Reshaping an antibody interface against a clostridial UPF0237 protein

A glutamine on a beta strand stood out at this site, because the starting antibody hydrogen bonded to both its backbone and its side chain. It belonged to the target, UPF0237 protein J6K44_01640 from Clostridia.

The target sequence, possibly a single domain, was: MKAVVTVTGKDKVGIIAMASAECAKYGANIVDISQTVMKDYFAMIMLIELDGLTTDFASFSDKLQIAGTEAGVDIRVMHEDIFNTMHKI

The starting Fv was: VH: EVQLVESGGGLVQPGGSLRLSCAASGFILLFFNMHWVRQAPGKGLEWVASINAYFGFTSYADSVKGRFTISADTSKNTAYLQMNSLRAEDTAVYYCARVVSFIDLERNYLYDALGYWGQGTLVTVSS VL: DIQMTQSPSSLSASVGDRVTITCRASQSIGRNLAWYQQKPGKAPKLLIYSASSLLSGVPSRFSGSRSGTDFTLTISSLQPEDFATYYCQQSYSTEWTFGQGTKVEIK

Structure prediction before any mutation:
């Protein structure tokens, strides 16, 4: 079972370490990452495995979003079922 | 296992158009940066274009801006390169490639490189 | 636009030789530098990312280093399978660029 974590913000200093620590705290394993750095902002996508998750998905999602807000970035968590139906570009 | 398969290459006249496809398997293309890189016969590698389909970001080399369009159909897990107004200097093997982002926790940074490549498709632009 | 100047354009070497290839960036790119190997008729293959980090499965005779905007690929003891063309590539800007390549040929 997998999820996608997106991180967007104006500054990526400390964000990789913070996001990695939050994933580790709840037993989420980072399997793959992509990023896009634009002139004005930073966007990152992490593919994570939930098999070792120590809390339910909704609680995990909320905790990551709160950690993002505290770090000045927008973090969203999306279960794999949701992104399989996403609109094509 | 990640695989990339290019298709759509062929012979085309100057001023013509061609669409290349890059069929991806082993990963969800929507979430990863896909690039096109070309190599003219006997020459070095030239970066052409990139796309991140999730964020909708694209970038192009100056030599192809306004003529080439990179796109993705995420329902088919396929990236495309639409090439218009083709010139003789566009003659090359065209590779698609997927970026891998490598975590460096010590430096708190991600370093990108082209970790997966297709076998290429030949485009020949000739009168 | 960031130019990557690679030298030499070609070199001849014998099996067992130490080979050094250099790449200079036209501006600071930090460690956003990768090295690729390409054999005739094949796609390029990633060797090194982050200037000096070896991709898993790449032999330890390959190494990379950085001093400012100067980057070096070293093959400590050249093997028959190492005769190929090598490219550096910067990923710092939104428009990526390659060096022109270095062909390593048997002497």
């Amino acid at each position: 079972m997998k999820a996608v974590v997106t991180v967007t913000g104006k500054d990526k200093v400390g964000i990789i370490a913070m996001a990695s620590a939050e994933c580790a705290k709840y037993g989420a394993n980072i399997v793959d990452i992509s990023q896009t750095v634009m002139k004005d902002y930073f966007a990152m996508i992490m593919l994570i495995e939930l098999d070792g998750l120590t809390t339910d998905f909704a609680s995990f999602s909320d905790k990551l979003q709160i950690a993002g807000t505290e770090a000045g970035v927008d973090i969203r968590v999306m279960h794999e079922d949701i992104f399989n139906t996403m609109h094509k570009i | 296992e990640v695989q990339l398969v290019e298709s759509g290459g062929g012979l085309v006249q100057p001023g013509g158009s061609l669409r290349l496809s890059c069929a991806a398997s082993g990963f969800i293309l929507l979430f990863f940066n896909m690039h096109w890189v070309r190599q003219a016969p006997g020459k070095g590698l030239e970066w052409v274009a990139s796309i991140n389909a999730y964020f909708g970001f694209t970038s192009y080399a100056d030599s192809v801006k306004g003529r080439f369009t990179i796109s993705a159909d995420t329902s088919k897990n396929t990236a495309y390169l639409q090439m218009n107004s083709l010139r003789a200097e566009d003659t090359a093997v065209y590779y698609c490639a997927r970026v891998v982002s490598f975590i460096d926790l010590e430096r708190n940074y991600l370093y990108d490189a082209l970790g997966y490549w297709g076998q290429g498709t030949l485009v020949t632009v000739s009168s | 636009d960031i130019q990557m100047t690679q030298s030499p354009s070609s070199l001849s070497a014998s099996v067992g030789d130490r080979v050094t290839i250099t790449c200079r960036a036209s501006q600071s790119i930090g460690r956003n530098l990768a090295w690729y190997q390409q054999k005739p008729g094949k796609a390029p293959k990633l060797l090194i990312y982050s200037a000096s980090s070896l991709l898993s499965g790449v032999p330890s005779r390959f190494s990379g280093s950085r001093s400012g905007t100067d980057f070096t690929l070293t093959i400590s003891s050249l093997q028959p399978e190492d005769f190929a063309t090598y490219y550096c590539q910067q990923s710092y800007s939104t428009e990526w660029t390659f060096g022109q390549g270095t062909k390593v040929e048997i002497k």

All structures here were predicted, and every binding outcome was computed from those models rather than measured. Numbering runs sequentially along each chain, with no antibody scheme. Binder residues carry VH or VL, and all others belong to the target.

In the starting model, aromatic side chains from CDR-H1 and CDR-H2 covered the strand surface around I45, while CDR-H3 lay along I33 and Q35 and reached the helix bearing I16. Each step made one change to the running best.

The first step changed L to Q at position 110 of VH, and predicted affinity was far lower. This CDR-H3 leucine had nestled among I16, I33, Q35 and M44, with a backbone hydrogen bond to Q35. The variant could not be placed reliably, but a polar amide probably suited that greasy patch poorly.

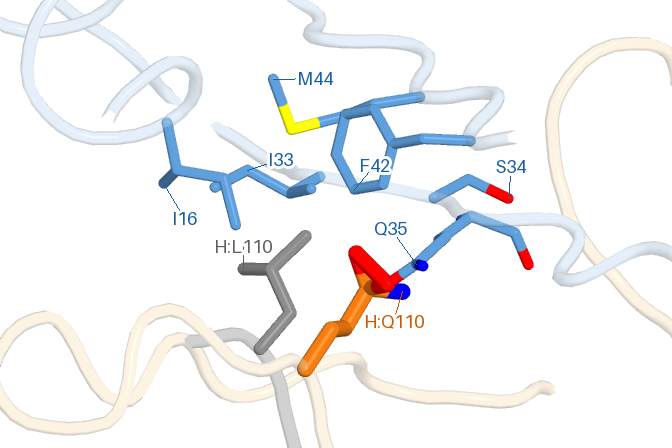
VH L110 (gray) changed to Q (orange), with target residues including I16, I33, Q35 and M44 in blue. Throughout, dashed lines are the polar contacts of just the one model drawn; the text goes by what most predictions agree on, which may be fewer bonds.

Changing L to V at position 30 of VH was predicted to be tolerated, without benefit. The leucine, in CDR-H1, had no consistent partner, and valine only grazed H87, so little seemed at stake. The starting design remained the running best.

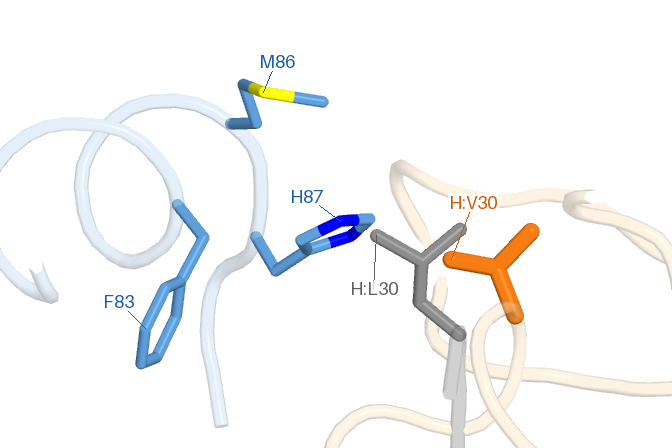
VH L30 changed to V, beside target F83, M86 and H87.

Next came L to M at position 110 of VH, and predicted affinity was higher. Methionine retained the leucine's contacts and also reached F42. Nearby, VH N108 traded its G14 contact and its hydrogen bond to A17 for packing against A17, while VH F55 picked up M38. A flexible, still nonpolar side chain may have fitted the patch more fully. This became the running best.

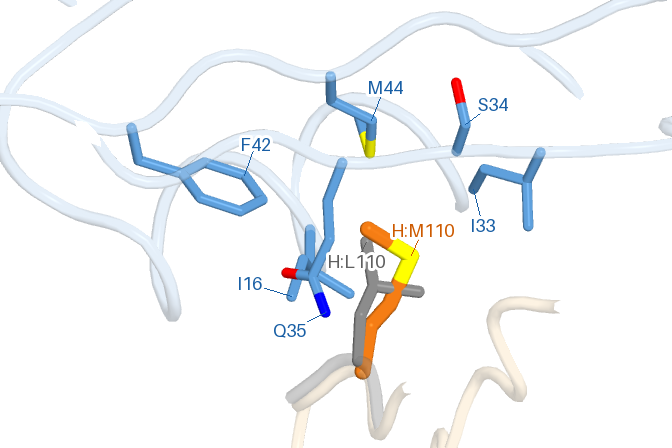
VH L110 changed to M, among target I16, I33, Q35, F42 and M44.

With F to Y at position 32 of VH, predicted affinity was essentially unchanged. The CDR-H1 phenylalanine had rested against D32 and S34. Tyrosine added a hydrogen bond to D32 but let go of S34, apparently an even trade, and it was not kept.

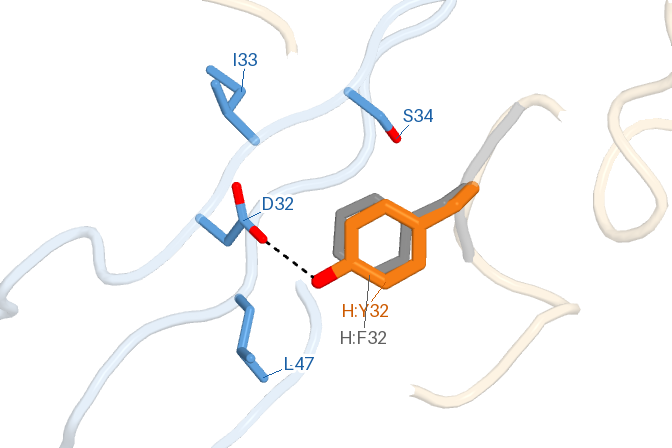
VH F32 changed to Y, near target D32, S34 and L47.

The change of Y to I at position 54 of VH was predicted to be damaging. This CDR-H2 tyrosine had spanned T6, I45 and M78. Isoleucine held I45 and found F83 but lost the others, and VH F31 came off I45. The broad ring probably covered this surface better, and it stayed.

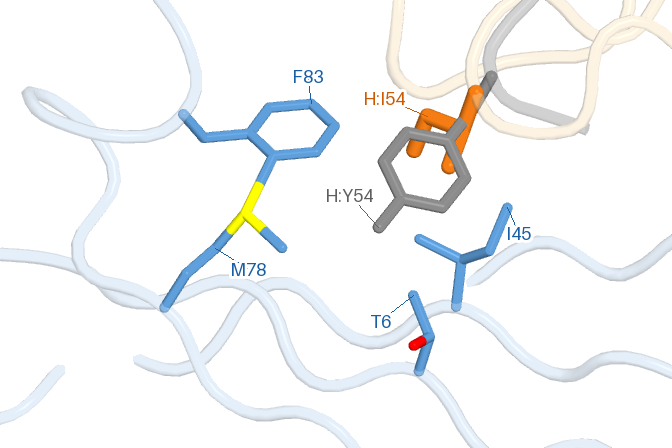
VH Y54 changed to I, with target T6, I45, M78 and F83.

Changing Y to A at position 109 of VH lowered predicted affinity. The CDR-H3 tyrosine had leaned on K12, whereas alanine merely brushed I16. New contacts elsewhere in the loop evidently did not compensate, and the change was dropped.

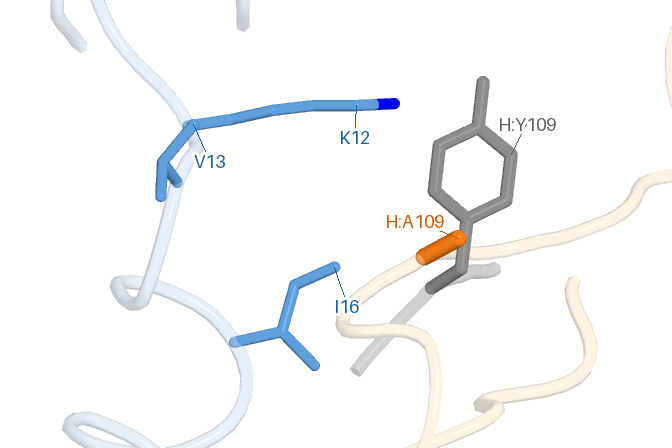
VH Y109 changed to A, near target K12, V13 and I16.

The following step, S to N at position 101 of VH, was predicted to be severely damaging. Serine had sat against I33 from within CDR-H3. There may have been no room for an amide, though without a trustworthy model of the variant that remained a guess. Serine stayed.

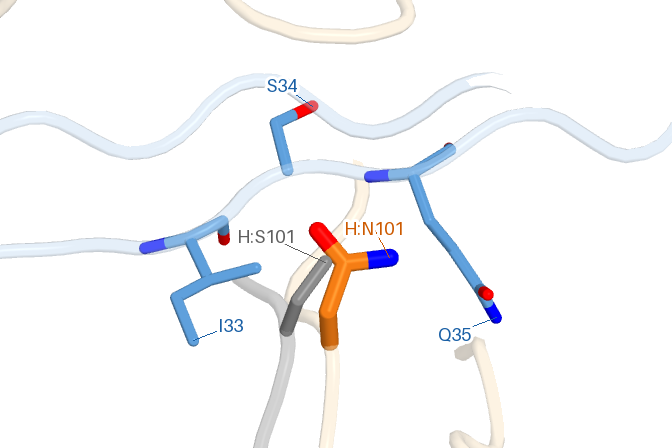
VH S101 changed to N, alongside target I33, S34 and Q35.

For N to W at position 52 of VH, predicted affinity was much lower. The CDR-H2 asparagine had hydrogen bonded to T36. No dependable bound arrangement emerged with tryptophan, so crowding by the bulky ring was only a plausible explanation. The change was discarded.

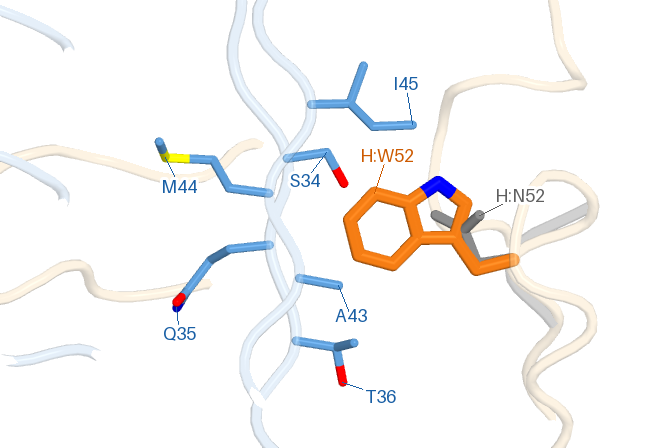
VH N52 changed to W, near target S34, T36 and I45.

Changing Y to H at position 109 of VH was predicted to be damaging. Histidine only skimmed K12 and I16, where tyrosine had packed against K12. Together with the alanine result, this suggested that the larger ring was needed to lie along the lysine, and tyrosine was retained.

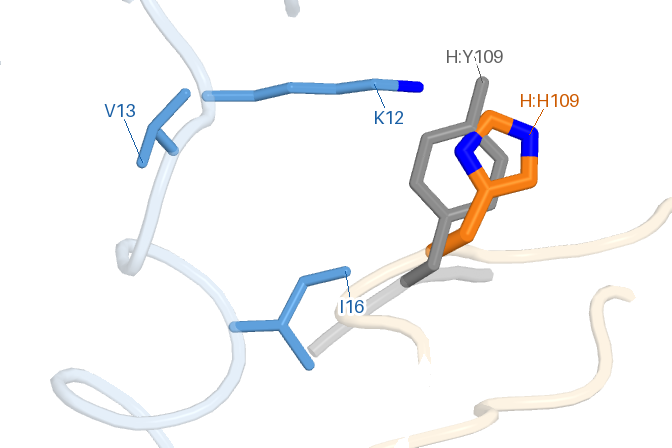
VH Y109 changed to H, with target K12, V13 and I16.

After a change of I to T at position 103 of VH, predicted affinity was lower. The CDR-H3 isoleucine had pressed against I33, but threonine made only glancing contact with I16 and I33, and VH S101 lost I33 too. Threonine was probably too small and polar here, and the running best stood.

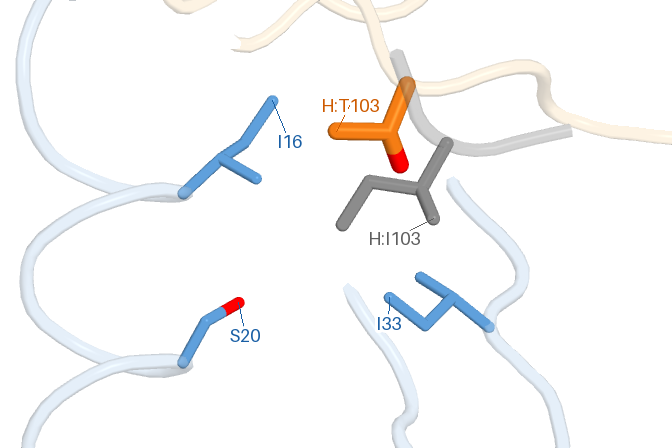
VH I103 changed to T, beside target I16, S20 and I33.

Then came R to W at position 107 of VH, which was predicted to be damaging. Neither side chain engaged the target consistently from this CDR-H3 position. Contacts shifted around VH F55, VH F57 and VH N108, but they did not explain the loss. Arginine stayed.

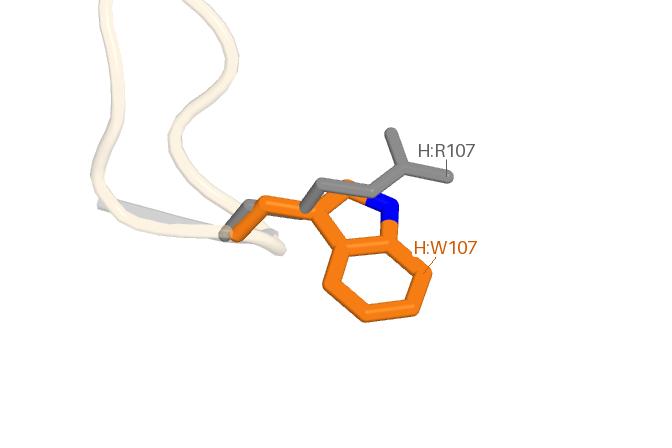
VH R107 changed to W, with no target residue close enough to draw.

The change of F to W at position 31 of VH was predicted to be advantageous. In CDR-H1, tryptophan preserved the packing against V4, I45 and F83 and the backbone hydrogen bond to S34, and it extended to L47 and M78. The larger ring apparently covered hydrophobic surface that phenylalanine had left unused. It joined VH M110 in the running best.

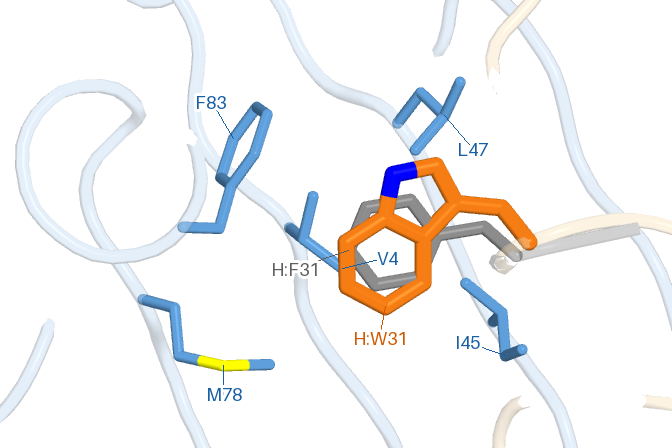
VH F31 changed to W, among target V4, I45, L47, M78 and F83.

Changing N to D at position 108 of VH gave higher predicted affinity. In the running best, this CDR-H3 asparagine had lain against V13 and A17, whereas aspartate hydrogen bonded to the backbone of G14. That glycine immediately preceded a helix, where free backbone NH groups often welcome a negative charge, which may explain the gain. Aspartate was carried forward.

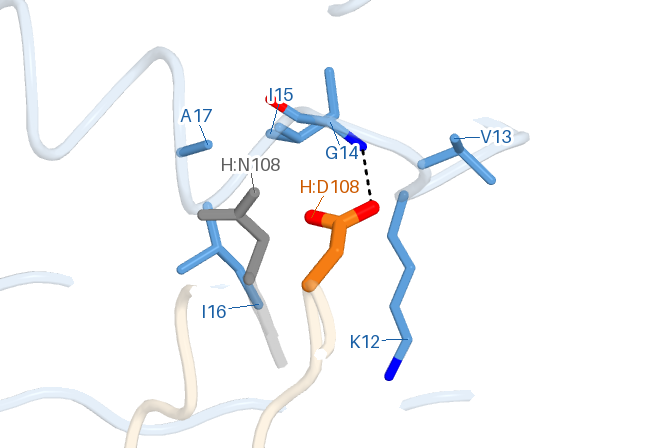
VH N108 changed to D, beside target residues K12 through A17.

With N to Q at position 52 of VH, predicted affinity was higher. By this point asparagine only lightly touched S34, T36 and I45, and glutamine was similarly loose against T36 and I45. VH F55 gained T6, while VH N33 lost its hydrogen bond to the Q35 backbone. These contacts offered no clear reason for the gain. Glutamine entered the running best.

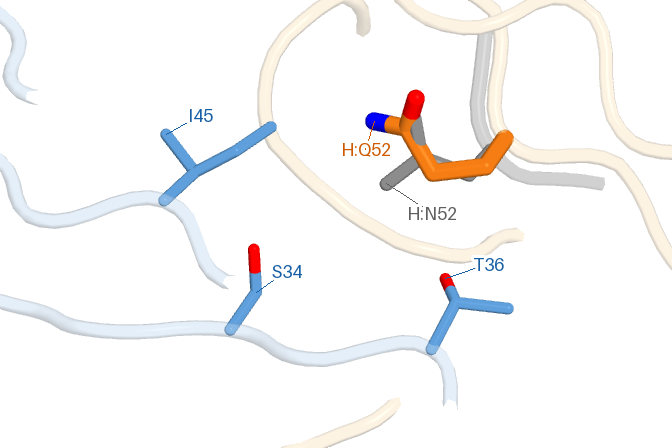
VH N52 changed to Q, near target S34, T36 and I45.

A change of F to Y at position 57 of VH was predicted to be tolerated, with no real gain. The CDR-H2 ring kept T36 but exchanged Y41 and A43 for M38, and VH N33 recovered its bond to Q35. The differences seemed to cancel, and phenylalanine stayed.

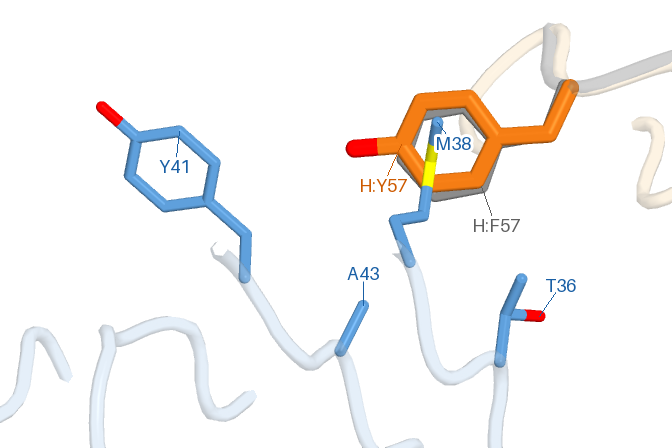
VH F57 changed to Y, with target T36, M38, Y41 and A43.

Changing L to E at position 30 of VH left predicted affinity about level. Leucine now rested on H87, and glutamate kept that contact and added a hydrogen bond. VH I28 gained F83 and H87, while VH Y54 lost M78. As with valine, the position seemed permissive, and the change was not adopted.

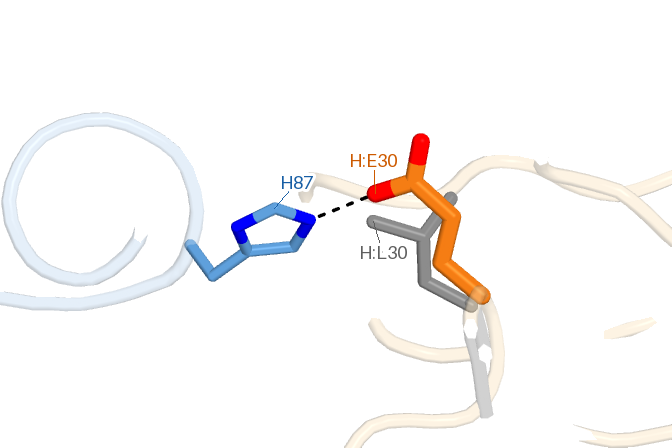
VH L30 changed to E, beside target H87.

The change of M to Q at position 110 of VH was predicted to be strongly damaging. Methionine had packed against I33, Q35 and M44. Glutamine lay against S34 and Q35 and bonded to the Q35 backbone, but abandoned I33 and M44. The hydrogen bonds from VH W31 to S34 and VH N33 to T36 also disappeared. Since the side chains are similar in length, polarity was the likely culprit, and methionine stayed.

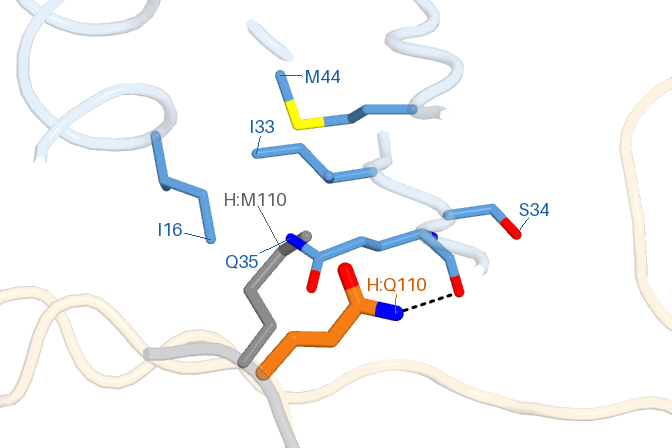
VH M110 changed to Q, among target I33, S34, Q35 and M44.

The best design overall combined VH W31, VH Q52, VH D108 and VH M110. Its interface was modelled with confidence, and its predicted affinity was far higher than at the start.

Its sequence was: VH: EVQLVESGGGLVQPGGSLRLSCAASGFILLWFNMHWVRQAPGKGLEWVASIQAYFGFTSYADSVKGRFTISADTSKNTAYLQMNSLRAEDTAVYYCARVVSFIDLERDYMYDALGYWGQGTLVTVSS VL: DIQMTQSPSSLSASVGDRVTITCRASQSIGRNLAWYQQKPGKAPKLLIYSASSLLSGVPSRFSGSRSGTDFTLTISSLQPEDFATYYCQQSYSTEWTFGQGTKVEIK

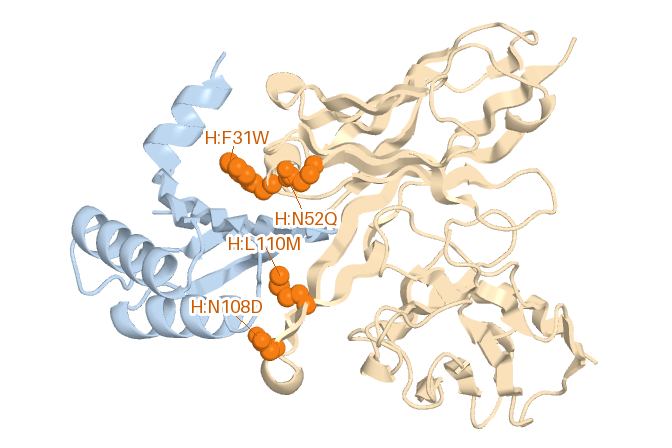
The final complex, with the target pale blue, the binder pale orange and the changed side chains as orange spheres.

Taken together, the predictions favored generous nonpolar packing around the strand carrying Q35. That meant tryptophan at VH 31 over I45, L47 and M78, tyrosine at VH 54 beside it, methionine at VH 110 against I33 and M44, and isoleucine at VH 103. They also favored aspartate at VH 108 by the start of the helix, tyrosine at VH 109 against K12, a small serine at VH 101 and glutamine at VH 52. VH F55 on the strands, the VH R98 salt bridge to D32, the VH D112 hydrogen bond to Q35 and VL T94 against M38 also featured in the final model, but were never varied.

The changes tried at VH 30, 32 and 57 made little predicted difference. The models argued against polar side chains at VH 103 and 110, smaller replacements for the tyrosines at VH 54 and 109, asparagine at VH 101, and tryptophan at VH 52 or 107.